# Editing a nanobody against a Clostridiaceae conserved domain protein

The nanobody covered a surface of strands, loops and a short helical stretch on its target, a conserved domain protein from Clostridiaceae. The patch was strongly acidic, with aspartates and glutamates scattered among exposed aromatic side chains.

Target sequence: MLVTELVKKIDFNDSCVNKLVYANGTVILSIDLCMWKQREYQDGASELKEVTLRFLNSANYNWDSEKREEDIDYDTIIDITCKEGTVKIVLEDEDVSVLTFECNEVQVD

Starting nanobody sequence: QVQLVESGGGLVQAGGSLRLSCVVSGSVSKPLYTGWYRQAPGKQRELVAAILRTGSTYYVDSVKGRFTISKDNAKKTVYLQMNSLKPEDTADYFCNLQYRDGGIETVWGQGTQVTVSS

In the starting design, the binder's CDR2 gathered around target Trp36, CDR1 lay against target Leu48 and Tyr74, and CDR3 reached target Asp32 and Glu50. Residues are numbered sequentially along each chain, not by an antibody scheme.

All structures and binding changes here were computed, and none was measured in the lab. Each trial was made from and compared with the parent sequence, meaning the best design up to that point.

## Trial 1: Y33F, L52W and R100Y

According to the prediction, the Y33F, L52W and R100Y variant bound the target worse than the parent sequence. Binder Tyr33 and Leu52 had both touched target Trp36, while Arg100 had formed salt bridges with target Asp32 and Glu50. The variant could not be placed reliably. Losing the positive charge was a plausible cause, although the bulkier tryptophan or the missing hydroxyl could also have contributed.

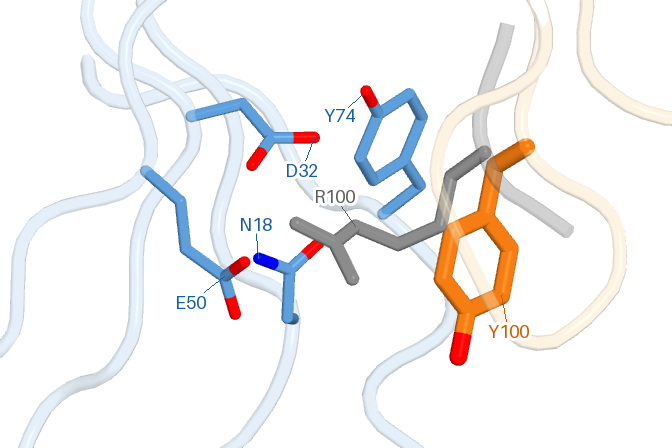
R100Y laid onto the earlier design's pose, with the old side chain gray, the new one orange, and target Asn18, Asp32, Glu50 and Tyr74 blue. Only one of the repeated predictions is pictured each time, with dashes for its possible hydrogen bonds; some don't hold up in repeat predictions, and the text doesn't count them.

## Trial 2: L32S, Y33S and A50D

L32S, Y33S and A50D left the nanobody a stronger predicted binder, and all three were carried forward. Binder Ser32 kept contact with target Tyr74 but lost Leu48. Ser33 only grazed target Glu47, where tyrosine had rested against both Glu47 and Trp36, and binder Asp50 added a hydrogen bond to that tryptophan. Elsewhere, binder Lys30 gained a salt bridge to target Asp93. Smaller CDR1 side chains may have let the surfaces settle together, but no edit was isolated.

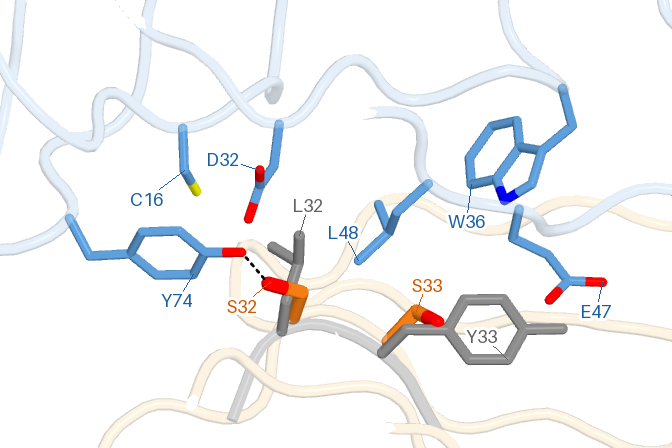
L32S and Y33S with target Cys16, Asp32, Trp36, Glu47, Leu48 and Tyr74.

## Trial 3: K30L, S32T and Y58R

With K30L, S32T and Y58R, the modelled interaction suffered badly, and no dependable pose emerged. Leucine could not replace the salt bridges from binder Lys30 to target Asp73 and Asp93, and arginine removed the ring that binder Tyr58 had laid against target Trp36. Either loss might explain the result, and the milder S32T edit beside target Tyr74 could not be judged separately.

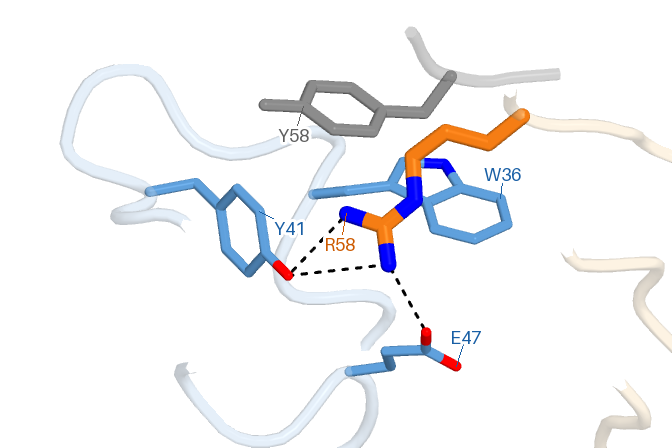
Y58R with target Trp36, Tyr41 and Glu47.

## Trial 4: D50R, T54I and R100I

The D50R, T54I and R100I variant was predicted to bind far worse than the parent sequence. Its position was uncertain, leaving only the old contacts to go on. Binder Asp50 had hydrogen bonded to target Trp36, and Thr54 to target Asp14, while Arg100 had paired with target Asp32 and Glu50. The two isoleucines offered those acids neither a hydrogen bond nor a charge, a likely mismatch.

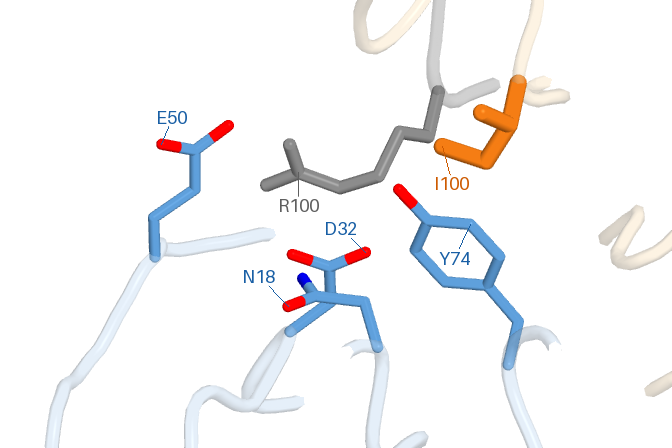
R100I with target Asn18, Asp32, Glu50 and Tyr74.

## Trial 5: S32L, R53K and Q98M

S32L, R53K and Q98M made the nanobody a stronger binder in the model and entered the parent sequence. The restored Leu32 met target Leu48. Met98 gave up glutamine's hydrogen bonds to target Ser46 and the Glu47 backbone, lying against Glu47 and Leu48. Lys53 kept the bond to the backbone of target Tyr74 and added contact with Cys16, while binder Asn96 gained a bond to target Glu47. Better nonpolar cover of target Leu48 may have outweighed the lost polar contacts, which included the salt bridge to target Asp93.

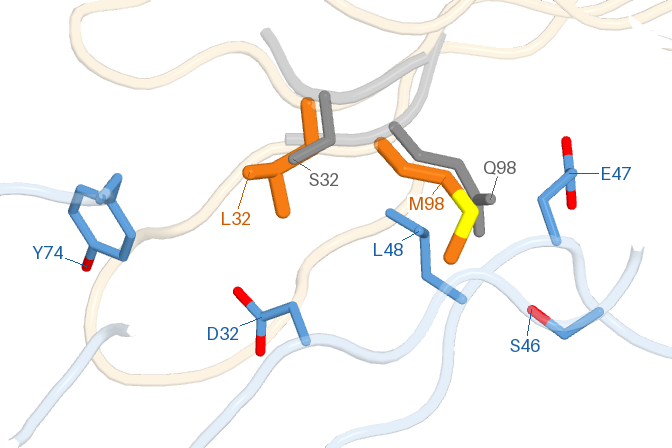
Q98M and S32L with target Asp32, Ser46, Glu47, Leu48 and Tyr74.

## Trial 6: T54N and R100H

The computed interaction between the target and the T54N and R100H variant suffered greatly. No trustworthy pose was found. Histidine, shorter than arginine and mostly neutral, was unlikely to bridge target Asp32 and Glu50. Asparagine remained polar but may not have matched threonine's fit against target Asp14 and Thr76.

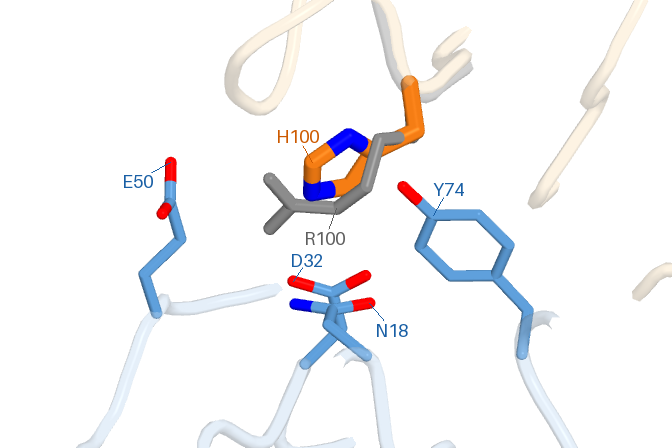
R100H with target Asn18, Asp32, Glu50 and Tyr74.

## Trial 7: K30R, T57S and N96K

The prediction had the K30R, T57S and N96K variant binding far worse than the parent sequence, with no settled placement. Binder Lys30 had paired with target Asp73, Thr57 had only brushed target Trp36, and Asn96 had hydrogen bonded to target Glu47. Arginine and lysine suited these acids in charge, so their size may have been the difficulty.

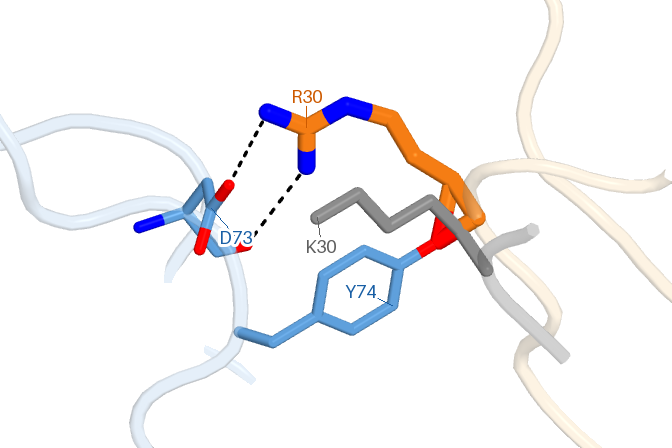
K30R with target Asp73 and Tyr74.

## Trial 8: S33Y, D50A and T106S

S33Y, D50A and T106S left the nanobody a weaker predicted binder. Tyr33 pressed against target Trp36, Glu47 and Leu48, far more contact than serine had made, but the bond from binder Asn96 to target Glu47 disappeared. Ala50 touched target Trp36 without a hydrogen bond, and position 106 had no lasting contact in either form. The large ring may have disturbed its neighbours' fit.

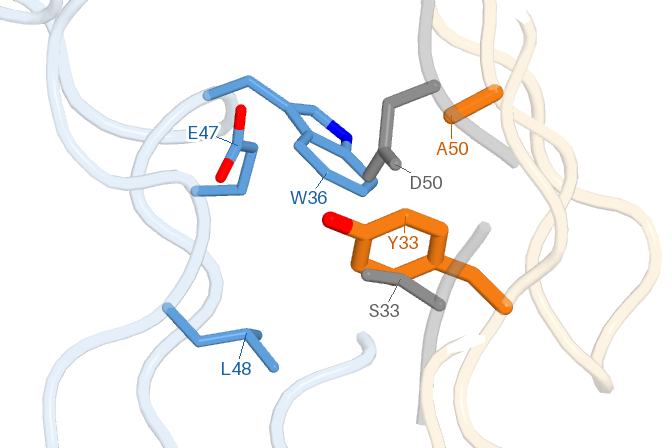
S33Y and D50A with target Trp36, Glu47 and Leu48.

## Trial 9: T54Y, Y58W and R100Y

Under T54Y, Y58W and R100Y, the predicted interaction deteriorated sharply, and the variant's contacts could not be assigned. The edits removed the charge of binder Arg100 and enlarged two fitted side chains: Thr54 against target Asp14 and Thr76, and Tyr58 against target Trp36 and Tyr41. Crowding and lost salt bridges were both possible causes.

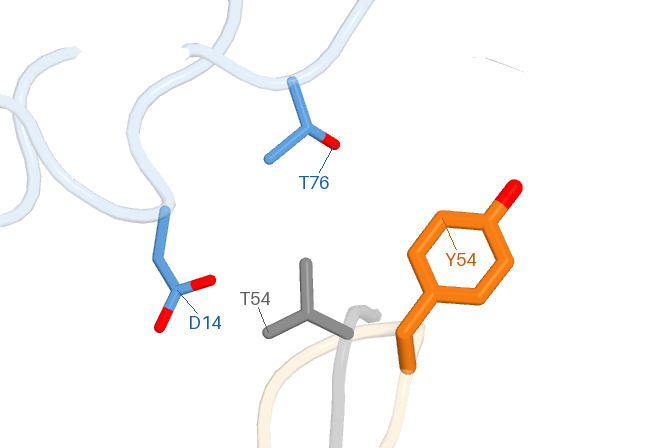
T54Y laid onto the earlier design's pose, with target Asp14 and Thr76.

## Trial 10: S29D, L52F and K53R

According to the model, the S29D, L52F and K53R variant bound far worse than the parent sequence, and its pose was unreliable. Binder Ser29 had made no stable contact, and arginine at position 53 had bonded to the backbone of target Tyr74 in earlier designs. Suspicion therefore fell on phenylalanine, perhaps too large for leucine's place against target Asp14, Cys34 and Trp36.

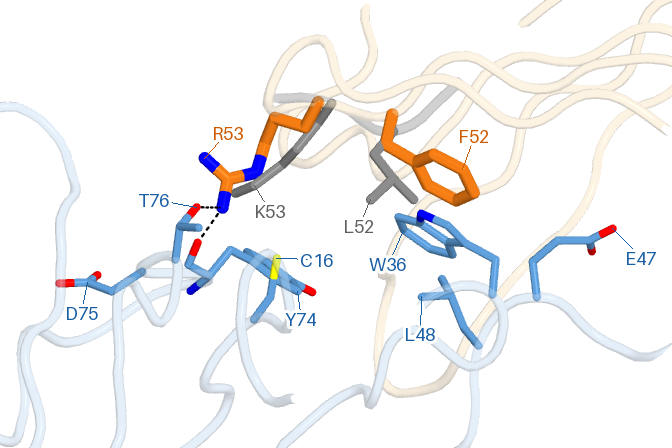
L52F and K53R with target residues including Cys16, Trp36 and Tyr74.

## Trial 11: Y58N

Y58N alone made the nanobody a much weaker binder in the prediction. Binder Tyr58 had rested against target Trp36 and Tyr41, whereas the variant found no convincing position. A small amide probably could not supply the broad, flat surface that those two rings favored.

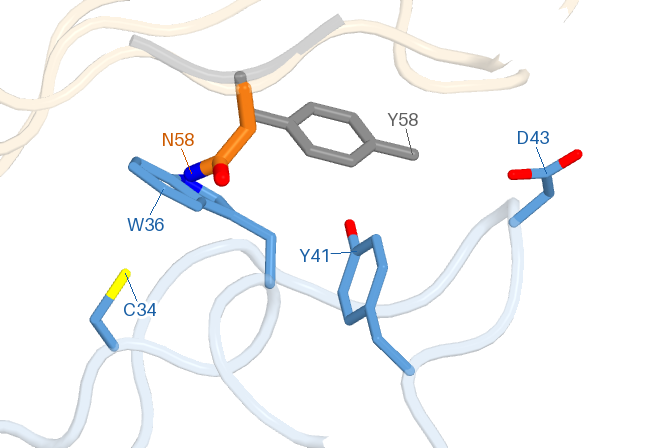
Y58N laid onto the earlier design's pose, with target Cys34, Trp36, Tyr41 and Asp43.

## Trial 12: D50A

The modelled interaction benefited from D50A, which was kept. Binder Asp50 had hydrogen bonded to target Trp36 but sat close to the like charge of target Glu47. Alanine retained contact with the tryptophan, and binder Leu47 and Tyr58 gained hydrogen bonds to the backbone of target Gly44. Relieving the repulsion was apparently worth more than the lost bond. The result also pointed to S33Y as the likely liability in trial 8.

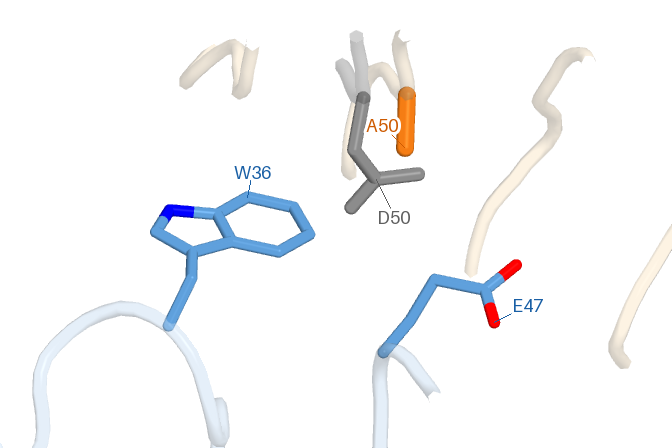
D50A with target Trp36 and Glu47.

## Trial 13: L52R and I104L

The L52R and I104L variant was computed to bind worse than the parent sequence. Arg52 kept leucine's contacts with target Cys34 and Trp36 and added a bond to the Asp14 backbone. Leu104 stayed on target Asp32 but exchanged Glu50 for Leu48. Meanwhile, the hydrogen bonds to target Gly44 were lost, which may have cost more than the new bond returned.

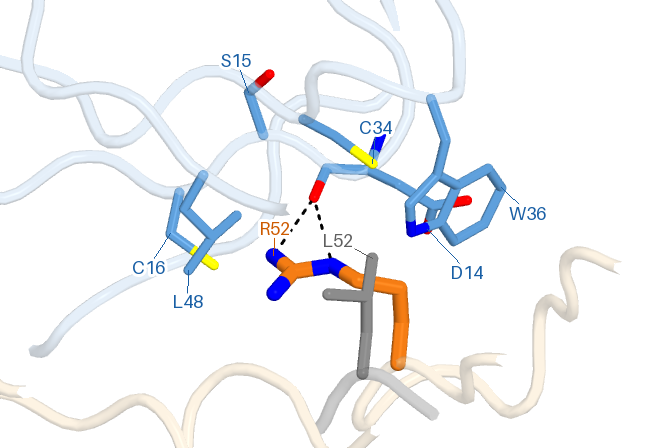
L52R with target Asp14, Ser15, Cys16, Cys34, Trp36 and Leu48.

## Trial 14: L52F and Y58H

L52F and Y58H left a far weaker predicted binder. Phe52 touched target Asp14, Trp36 and Leu48 but no longer Cys34. His58 held on to target Trp36 alone, losing tyrosine's contact with Tyr41 and its hydrogen bonds to Asp43 and Gly44. Binder Leu47 also came away from target Gly44, suggesting a looser hold on that whole loop.

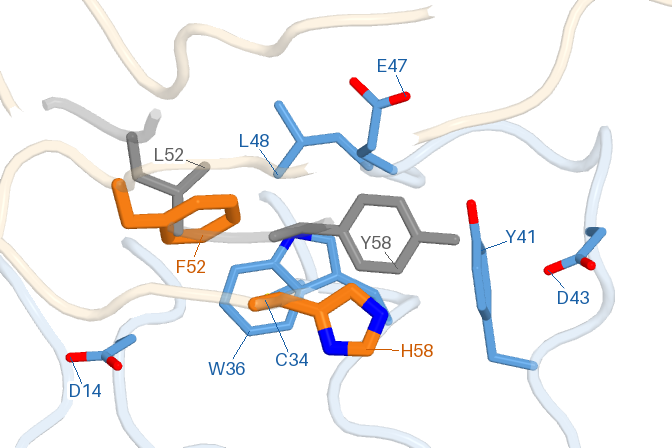
L52F and Y58H with target residues including Cys34, Trp36, Tyr41 and Asp43.

## Trial 15: S29D and E105Q

The predicted interaction between the target and the S29D and E105Q variant improved, and both edits were retained. Neither binder position touched the target consistently before or after, so the contacts did not explain the gain.

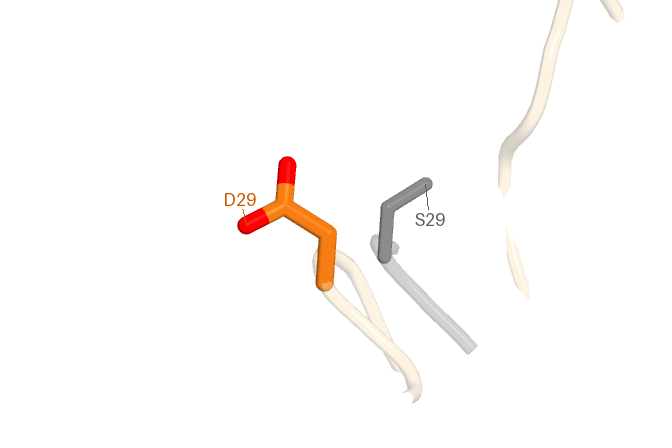
S29D, with no target residue close enough to be drawn.

## Trial 16: S33K

By the prediction, the S33K variant bound far worse than the parent sequence. Binder Ser33 had by now formed a hydrogen bond to target Glu47. Lysine lay against that glutamate and target Trp36 without forming a salt bridge, and backbone bonds from binder Pro31 to target Tyr74 and from binder Leu47 to target Gly44 were lost. As with tyrosine, the site seemed to lack room for a large side chain, even one of complementary charge.

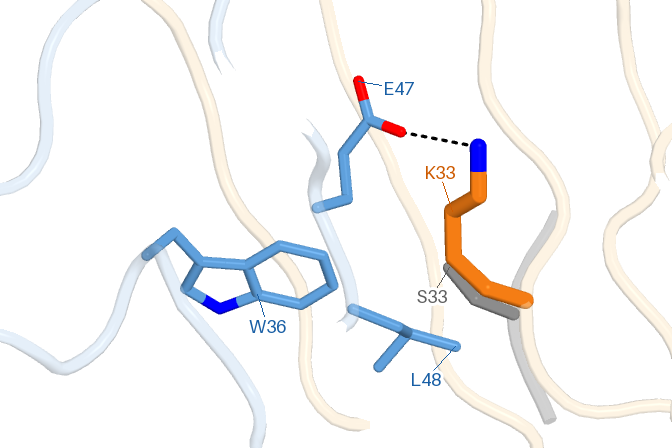
S33K with target Trp36, Glu47 and Leu48.

## Trial 17: S56G, T57I and R100K

S56G, T57I and R100K left the nanobody a weaker binder in the model. Gly56 lost serine's hydrogen bond to target Asp14, and position 57 still only skimmed target Trp36. Lys100 kept the salt bridge to target Asp32 but not the one to Glu50, suggesting that arginine's broader charged group spanned the pair better. Either lost contact could have accounted for the decline.

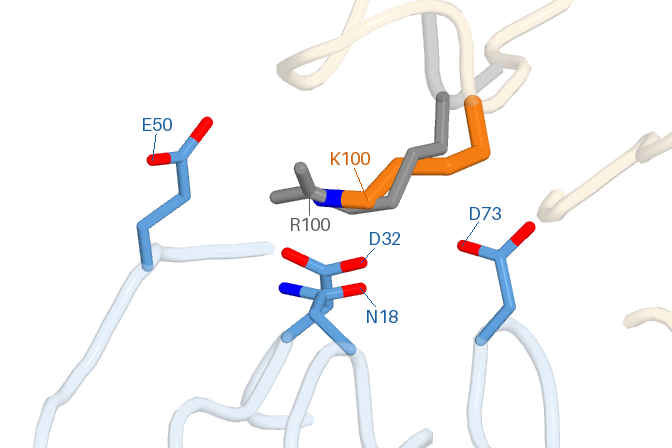
R100K with target Asn18, Asp32, Glu50 and Asp73.

## The final design: S29D, Y33S, R53K, Q98M and E105Q

The best design came from trial 15. It had a confidently modelled interface and was predicted to bind far better than the starting nanobody.

Final sequence: QVQLVESGGGLVQAGGSLRLSCVVSGSVDKPLSTGWYRQAPGKQRELVAAILKTGSTYYVDSVKGRFTISKDNAKKTVYLQMNSLKPEDTADYFCNLMYRDGGIQTVWGQGTQVTVSS

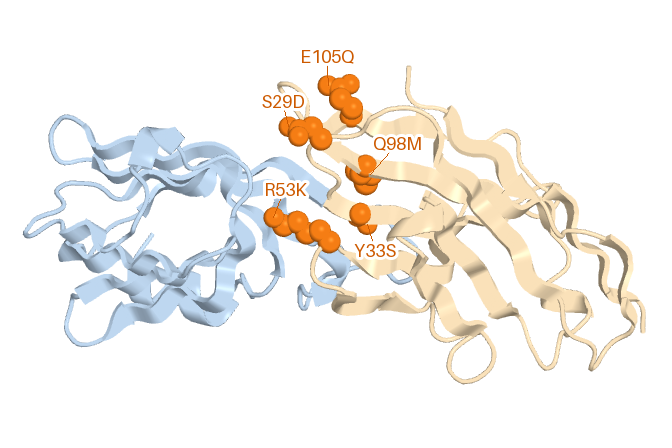
The whole final complex, with the target pale blue, the binder pale orange, and side chains that differ from the start as orange spheres.

## What the target favored in a binder

The clearest predictions came from single edits around target Trp36 and Glu47. They favored tyrosine at binder position 58, reaching from target Trp36 to the loop from Tyr41 to Gly44, along with a small serine at 33 and an uncharged alanine at 50.

Support for other positions came from combined edits and was less direct. The favored designs met the target's acids with well-fitted partners: binder Arg100 for target Asp32 and Glu50, Lys30 for target Asp73, Thr54 and Ser56 for target Asp14, and Asn96 for target Glu47. Nonpolar binder residues filled the space between, with Leu32 and Met98 on target Leu48, and Leu52 on target Cys34 and Trp36.

The predictions argued against bulk at binder positions 33 and 52, an acid at 50, and replacing Tyr58 or Arg100. Acidic as this surface was, they did not favor adding positive charge at the expense of fit.